# Fitting a nanobody to a PepSY domain

How does a binder grip a surface where greasy side chains sit among charged ones? This site, on a PepSY domain-containing protein from Rhodocyclaceae, mixes leucine and valine with arginine, glutamate and lysine across a helix and nearby strands. A nanobody must cover nonpolar atoms while leaving polar groups access to partners or water.

Target sequence: MKLHHLIVAASSVLMGTAAFAGPTCTETPESSWMPQTTMLRKLVDAGYTLERFQVTKGNCYELYGTDKDGNKVEIYHNPVDGSVVESKTKTKTKKS

Starting nanobody: QLQLQESGPGLVKPSETLSLTCTVSGGSISSGYYVWGWIRQPPGKGLEWIGHIFAVGFAIYNPSLENRVTISVDTSKNQFSLKLSSVTAADTAVYYCARLGFGYGGRTTVAVRGQGTLVTVSS

Co-folded model of the target and the binder:
Amino acid sequence: MKLHHLIVAASSVLMGTAAFAGPTCTETPESSWMPQTTMLRKLVDAGYTLERFQVTKGNCYELYGTDKDGNKVEIYHNPVDGSVVESKTKTKTKKS
Amino acid sequence: QLQLQESGPGLVKPSETLSLTCTVSGGSISSGYYVWGWIRQPPGKGLEWIGHIFAVGFAIYNPSLENRVTISVDTSKNQFSLKLSSVTAADTAVYYCARLGFGYGGRTTVAVRGQGTLVTVSS
């Protein structure tokens, strides 16, 4: 049996030389934030498929994953209340 | 080089618990933001996603298995584990541990995996 991995040319993380540090979501201390596991549960319940999740230097909960329509998303949340601060959606496109 | 190695018994009796450990080397589970998971391939069938876990202990399971599966992480040993309770012959498969990803449409993809271990459920 032959398993063909159809390698869709994944977008490399293109590290721009621009020093865009991402948004600042909060200046409150981490002790006031909802737990990461609480945020992860909220995102799963909202229909996201979670691939990566991290705390940013701007004090955001950054999700990298897929929305329920199958689009890749990168979303920065305020960790205090989980509100969206910035959102990028990437639909499937051809890669040159 | 990141490497993953499965370990655990290759033979499990029906109704008992299948237990496997994945040891990660050449990288750290505690870096924190990737998912680590288990997939399996029953004889003559395709790959089936079992579940995955973040280092903080948040796990997501295949709904068809979620009442029998537990995935755990031990960051101090750089390991994660699978327990699947109440096994039957249908659980006979090659089991792989992996760092998982998701493609467009939410399809599970395998970024890095172990070589796999056959677990046979038989009396």

All structures and binding effects here are computed, not measured. Numbering runs sequentially along each chain rather than following an antibody scheme. Each round mutates the parent sequence, meaning the best design so far, in one of its binding loops (CDR1 to CDR3).

## Round 1: F102L

Binder F102, in CDR3, rests against target strand residues T49, L50 and E51 and makes a backbone hydrogen bond to K72. Does F102L help or hurt predicted binding?

Result: It hurts badly. The model cannot place this variant reliably, so the reason is uncertain, but leucine may lack the ring's broad packing surface.

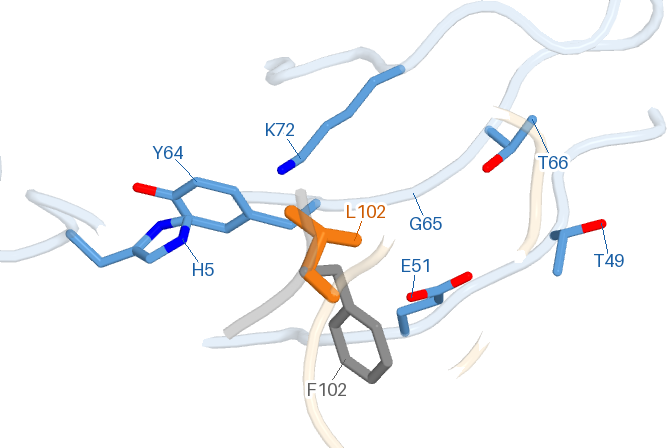
F102L is shown with the old side chain gray, the new one orange, and target residues, including T49, E51 and K72, blue. Only one of the repeated predictions is pictured each time, with dashes for its possible hydrogen bonds; the text follows the consensus of the predictions, so the two can differ.

## Round 2: F102Y

Tyrosine keeps the ring that meets target T49, L50 and E51 and adds a hydroxyl. What happens to binding with F102Y?

Result: Predicted binding gets weaker, again without a dependable placement. The hydroxyl may be hard to accommodate, and F102 stays.

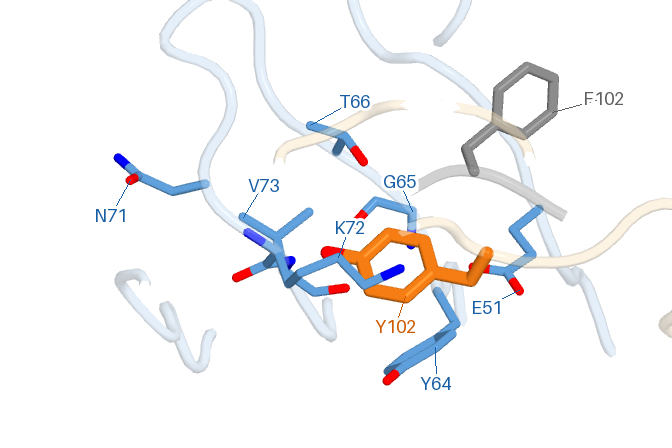
F102Y is overlaid on the parent's pose near target E51, Y64 and K72.

## Round 3: G103F

Binder G103, in CDR3, only grazes target T66 and K72. How would you characterise the outcome of G103F?

Result: Impaired binding is predicted. No trustworthy complex emerges to explain it, though the loop may need glycine's small size or flexibility.

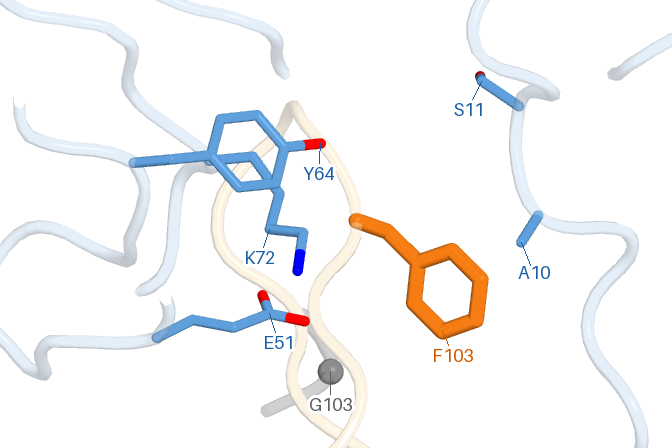
G103F is overlaid on the parent's pose near target E51, Y64 and K72.

## Round 4: F58Y

Binder F58, in CDR2, lies along the target helix at T37, L40, R41 and V44. Would the nanobody bind better or worse after F58Y?

Result: Worse, by prediction. The binding geometry is unresolved, but a hydroxyl could be costly against this partly greasy face.

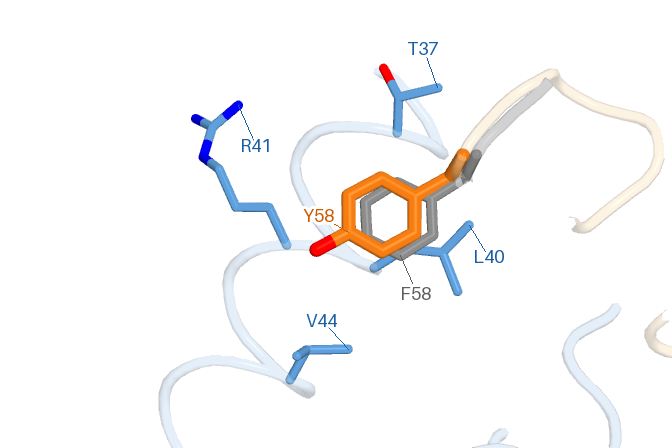
F58Y appears beside target T37, L40, R41 and V44.

## Round 5: L100P

Binder L100, in CDR3, has no consistent contact with the target. Does L100P make the binder stick better?

Result: Yes, it improves predicted binding, and P100 joins the parent sequence. Proline makes no lasting contact either, but binder V35 gains a backbone-to-backbone hydrogen bond with target E51. Proline's restricted backbone may settle the loops into a better fit.

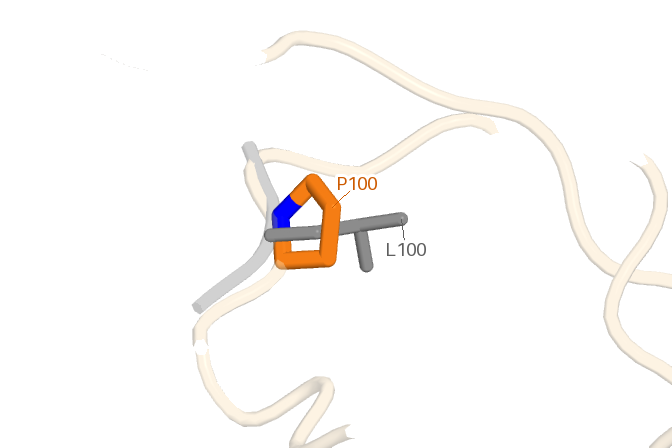
L100P is shown with no target residue close enough to draw.

## Round 6: F58M

Binder F58 still covers target T37, L40, R41 and V44. Does flexible, nonpolar methionine tend to improve or spoil binding here?

Result: It tends to spoil it in the model. M58 reaches only L40 and R41, and binder F54 loses contact with target R52. A slender chain apparently covers less helix than a ring.

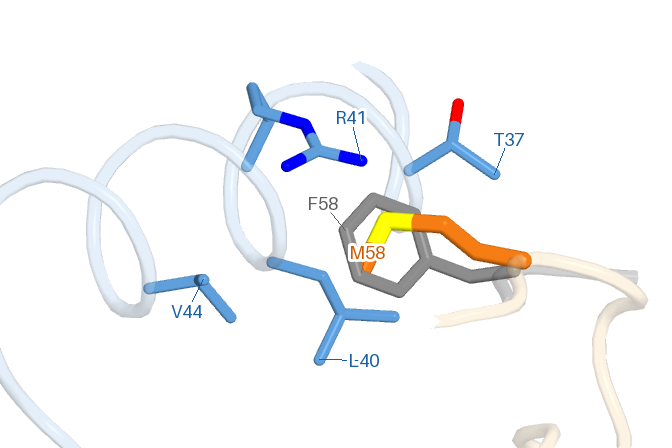
F58M is drawn against target T37, L40, R41 and V44.

## Round 7: F58Y with P100

The ring spanning target T37, L40, R41 and V44 again receives a hydroxyl, now in the parent sequence carrying P100. Does F58Y help or hurt?

Result: It hurts predicted binding. Y58 keeps L40 and R41 but loses T37 and V44, suggesting that the hydroxyl displaces the ring. F58 stays.

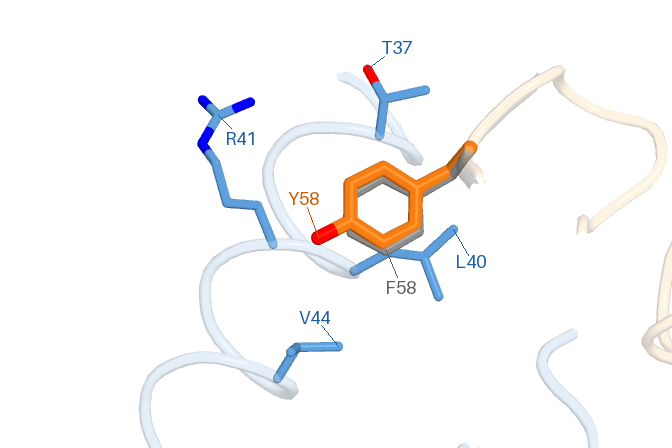
F58Y is shown near target T37, L40, R41 and V44, with the old binder overlaid on the new pose.

## Round 8: V35I

Binder V35, in CDR1, pairs its backbone with that of target E51. What happens to binding if we go with the slightly larger isoleucine?

Result: It improves in the prediction, and I35 is carried forward. The hydrogen bond persists, and the residue now also packs against E51. The extra carbon probably reaches the nonpolar stem of the glutamate.

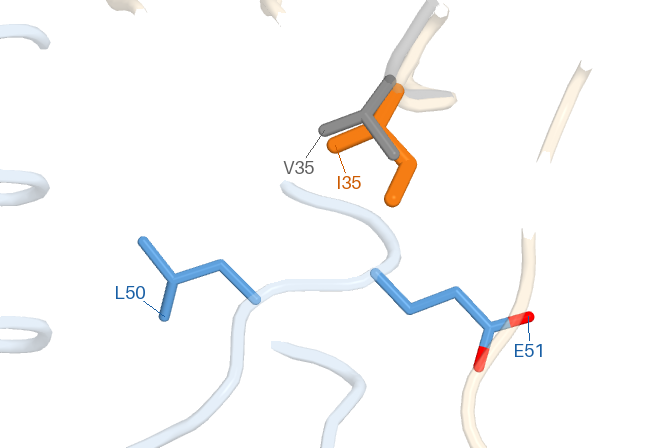
V35I appears beside target L50 and E51.

## Round 9: Y104I

Binder Y104, in CDR3, leans on target K72 in a strand and T91 and K92 in a loop. How would you characterise the outcome of Y104I?

Result: Predicted binding is severely impaired. I104 retains only K92. Binder Y33 loses its packing with target F53, binder F54 loses target E51, and the backbone hydrogen bond of binder F102, by now made to target E51, returns to K72. A branched side chain may sit poorly where a flat ring lies along lysine stems.

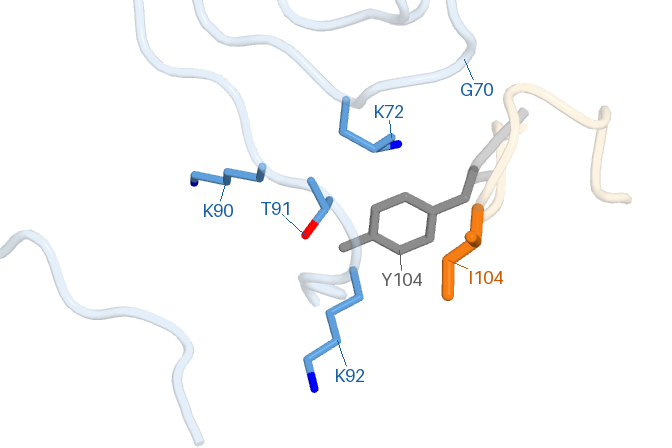
Y104I is shown among target residues including K72, T91 and K92.

## Round 10: Y104R

Arginine brings a positive charge to the position touching target K72, T91 and K92. Would the nanobody bind better or worse after Y104R?

Result: Worse, according to the model. R104 trades those partners for target T93. Binder Y33 and V56 lose packing with target R52 and T37 respectively, and binder F102 loses its bond to target E51. Repulsion from the lysines is a plausible cause.

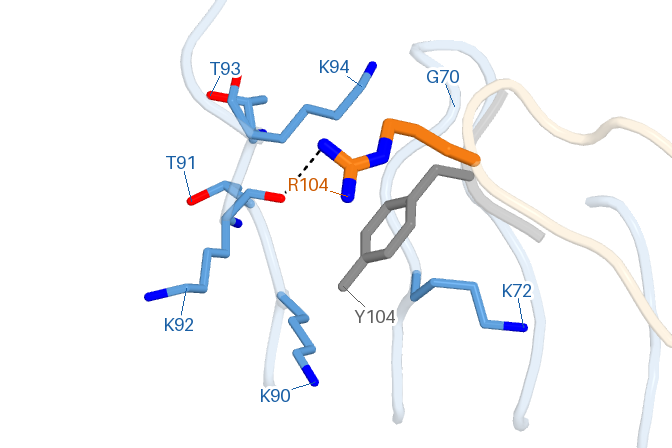
Y104R is drawn near target K72, T91, K92 and T93.

## Round 11: V56W

Binder V56, in CDR2, touches T37 on the target helix. Does the much larger tryptophan make the binder stick better?

Result: No, it makes predicted binding far worse. W56 keeps T37 and adds target L40, so the contacts do not explain the loss. Its bulk may strain the fit.

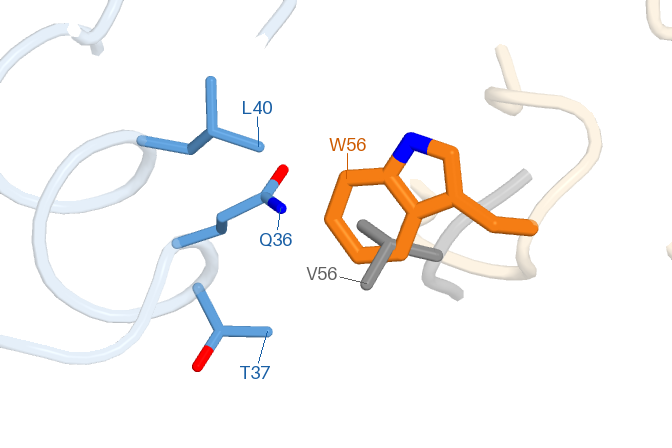
V56W appears beside target Q36, T37 and L40.

## Round 12: G101Q

Binder G101, in CDR3, just brushes target E51. Does G101Q tend to improve or spoil predicted binding?

Result: It seems to do neither, and G101 stays. Q101 packs against E51, but binder Y33 and I60 lose packing with target F53 and L50 respectively. The gain and losses may cancel.

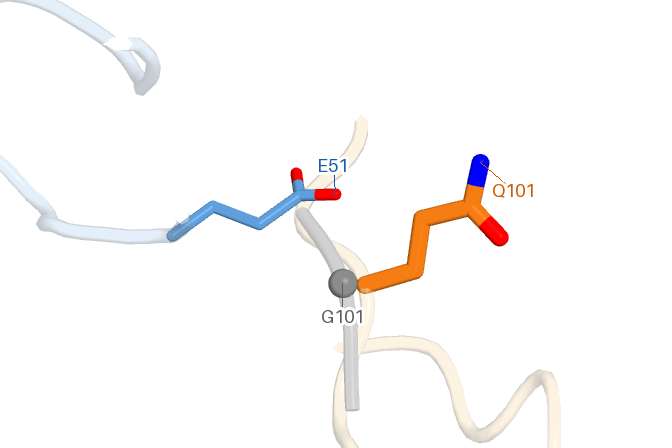
G101Q is shown next to target E51.

## Round 13: Y33G

Binder Y33, in CDR1, lies across target strand residues R52, F53 and Q54, with a hydrogen bond between its backbone and that of F53. Does removing its side chain help or hurt?

Result: It helps predicted binding greatly, and G33 enters the parent sequence. The side-chain packing disappears, but the F53 bond survives and binder G32 gains a backbone hydrogen bond to target R52. Glycine likely lets the loop bend closer to the strand.

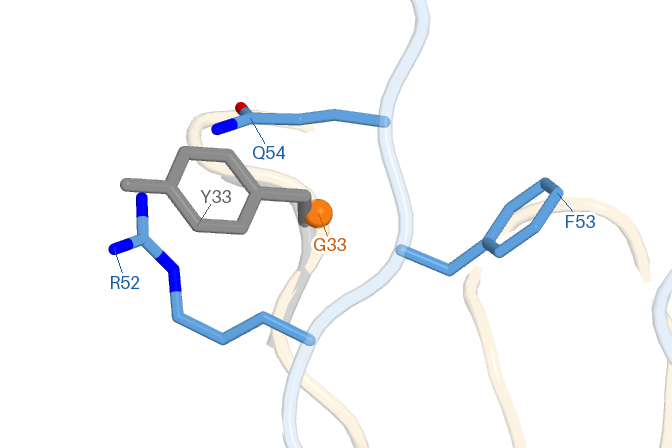
Y33G is drawn against target R52, F53 and Q54.

## Round 14: G33N

Binder G33 holds the target only through its backbone bond to F53. What happens to binding if we put polar asparagine here?

Result: Predicted binding gets much weaker. N33 keeps that bond and adds both packing and a hydrogen bond with target Q54, while binder F102 loses its bond to target E51. As with tyrosine, the side chain may cost more in backbone fit than its contacts repay.

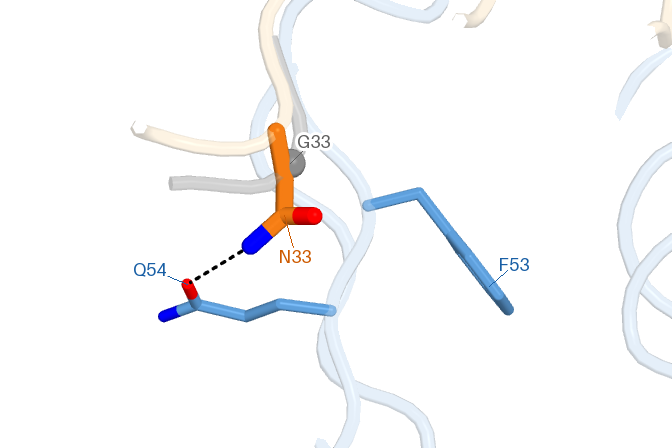
G33N appears beside target F53 and Q54.

## Round 15: Y104G

Binder Y104 still rests on target K72, T91 and K92. How would you characterise the outcome of trimming it to glycine?

Result: Impaired binding is predicted. G104 has no persistent contact with the target, which supports the idea that the ring supplies useful packing.

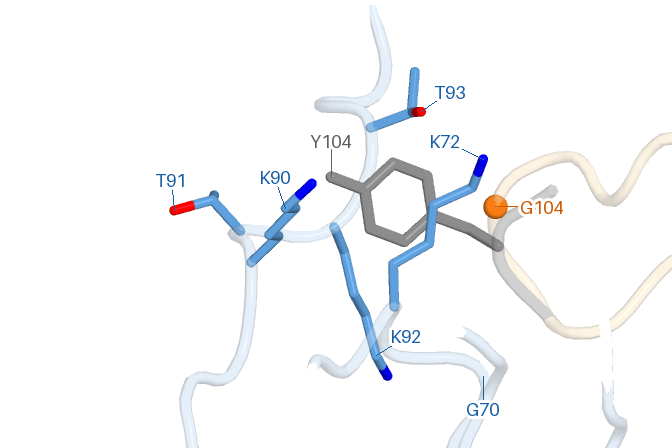
Y104G is shown with target residues including K72, T91 and K92.

## Round 16: F54M

Binder F54, in CDR2, bridges target L40 in the helix and L50, E51, R52 and F53 in the strand. Would the nanobody bind better or worse after F54M?

Result: Neither, as predicted binding is similar, and F54 stays. M54 keeps every partner except E51. Binder F58 gains target L50, while binder I60 loses target V44. Methionine seems to supply enough nonpolar bulk here.

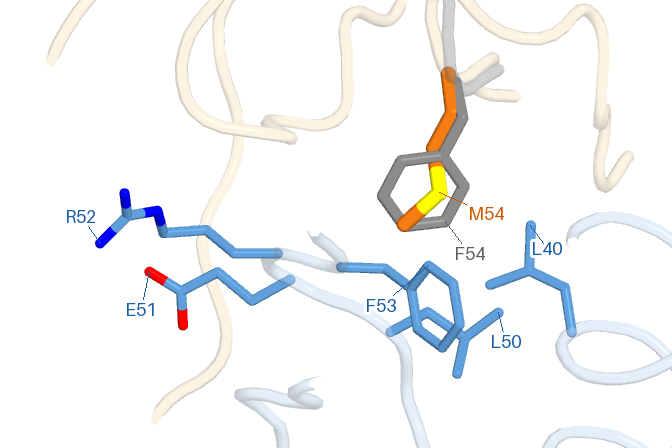
F54M is drawn with target L40, L50, E51, R52 and F53.

## What this target wants from a binder

The best design comes from round 13 and combines the mutations Y33G, V35I and L100P. Its interface is confidently modelled, and it is predicted to bind far better than the start.

Final nanobody: QLQLQESGPGLVKPSETLSLTCTVSGGSISSGGYIWGWIRQPPGKGLEWIGHIFAVGFAIYNPSLENRVTISVDTSKNQFSLKLSSVTAADTAVYYCARPGFGYGGRTTVAVRGQGTLVTVSS

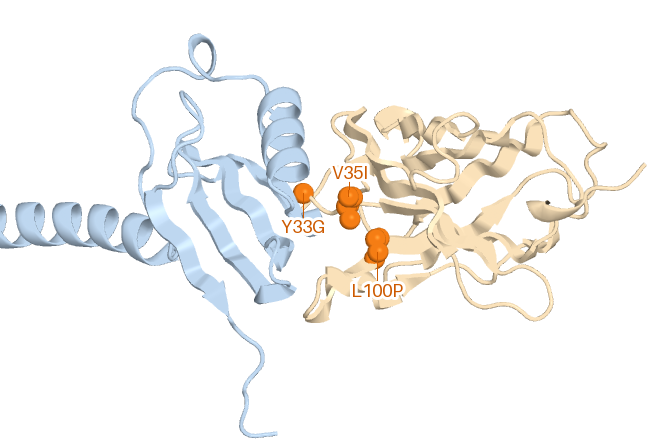
The final complex shows the target in pale blue and the binder in pale orange, with side chains that differ from the start as orange spheres.

Along the target strand at E51 to F53, the predictions favor backbone hydrogen bonds from binder G32, G33 and I35. Glycine outperforms tyrosine and asparagine at position 33, while isoleucine adds packing at 35. Proline at binder position 100 appears to help indirectly.

Over the target helix and neighbouring strand, they favor the nonpolar cluster of binder F54, V56, F58 and I60. Position 54 tolerates methionine, whereas 58 prefers phenylalanine to methionine or tyrosine. In CDR3, they favor F102 against target T49 to E51 and Y104 against target K72, T91 and K92, with binder G105 bonded to the backbone of target G70.

The predictions argue against large rings at binder positions 56 and 103, hydroxyls at 58 and 102, and giving up the rings at 102 and 104, including for a positive charge beside the target's lysines. They do not reliably reward added contacts, so each new side chain is best judged by how the whole interface fits around it.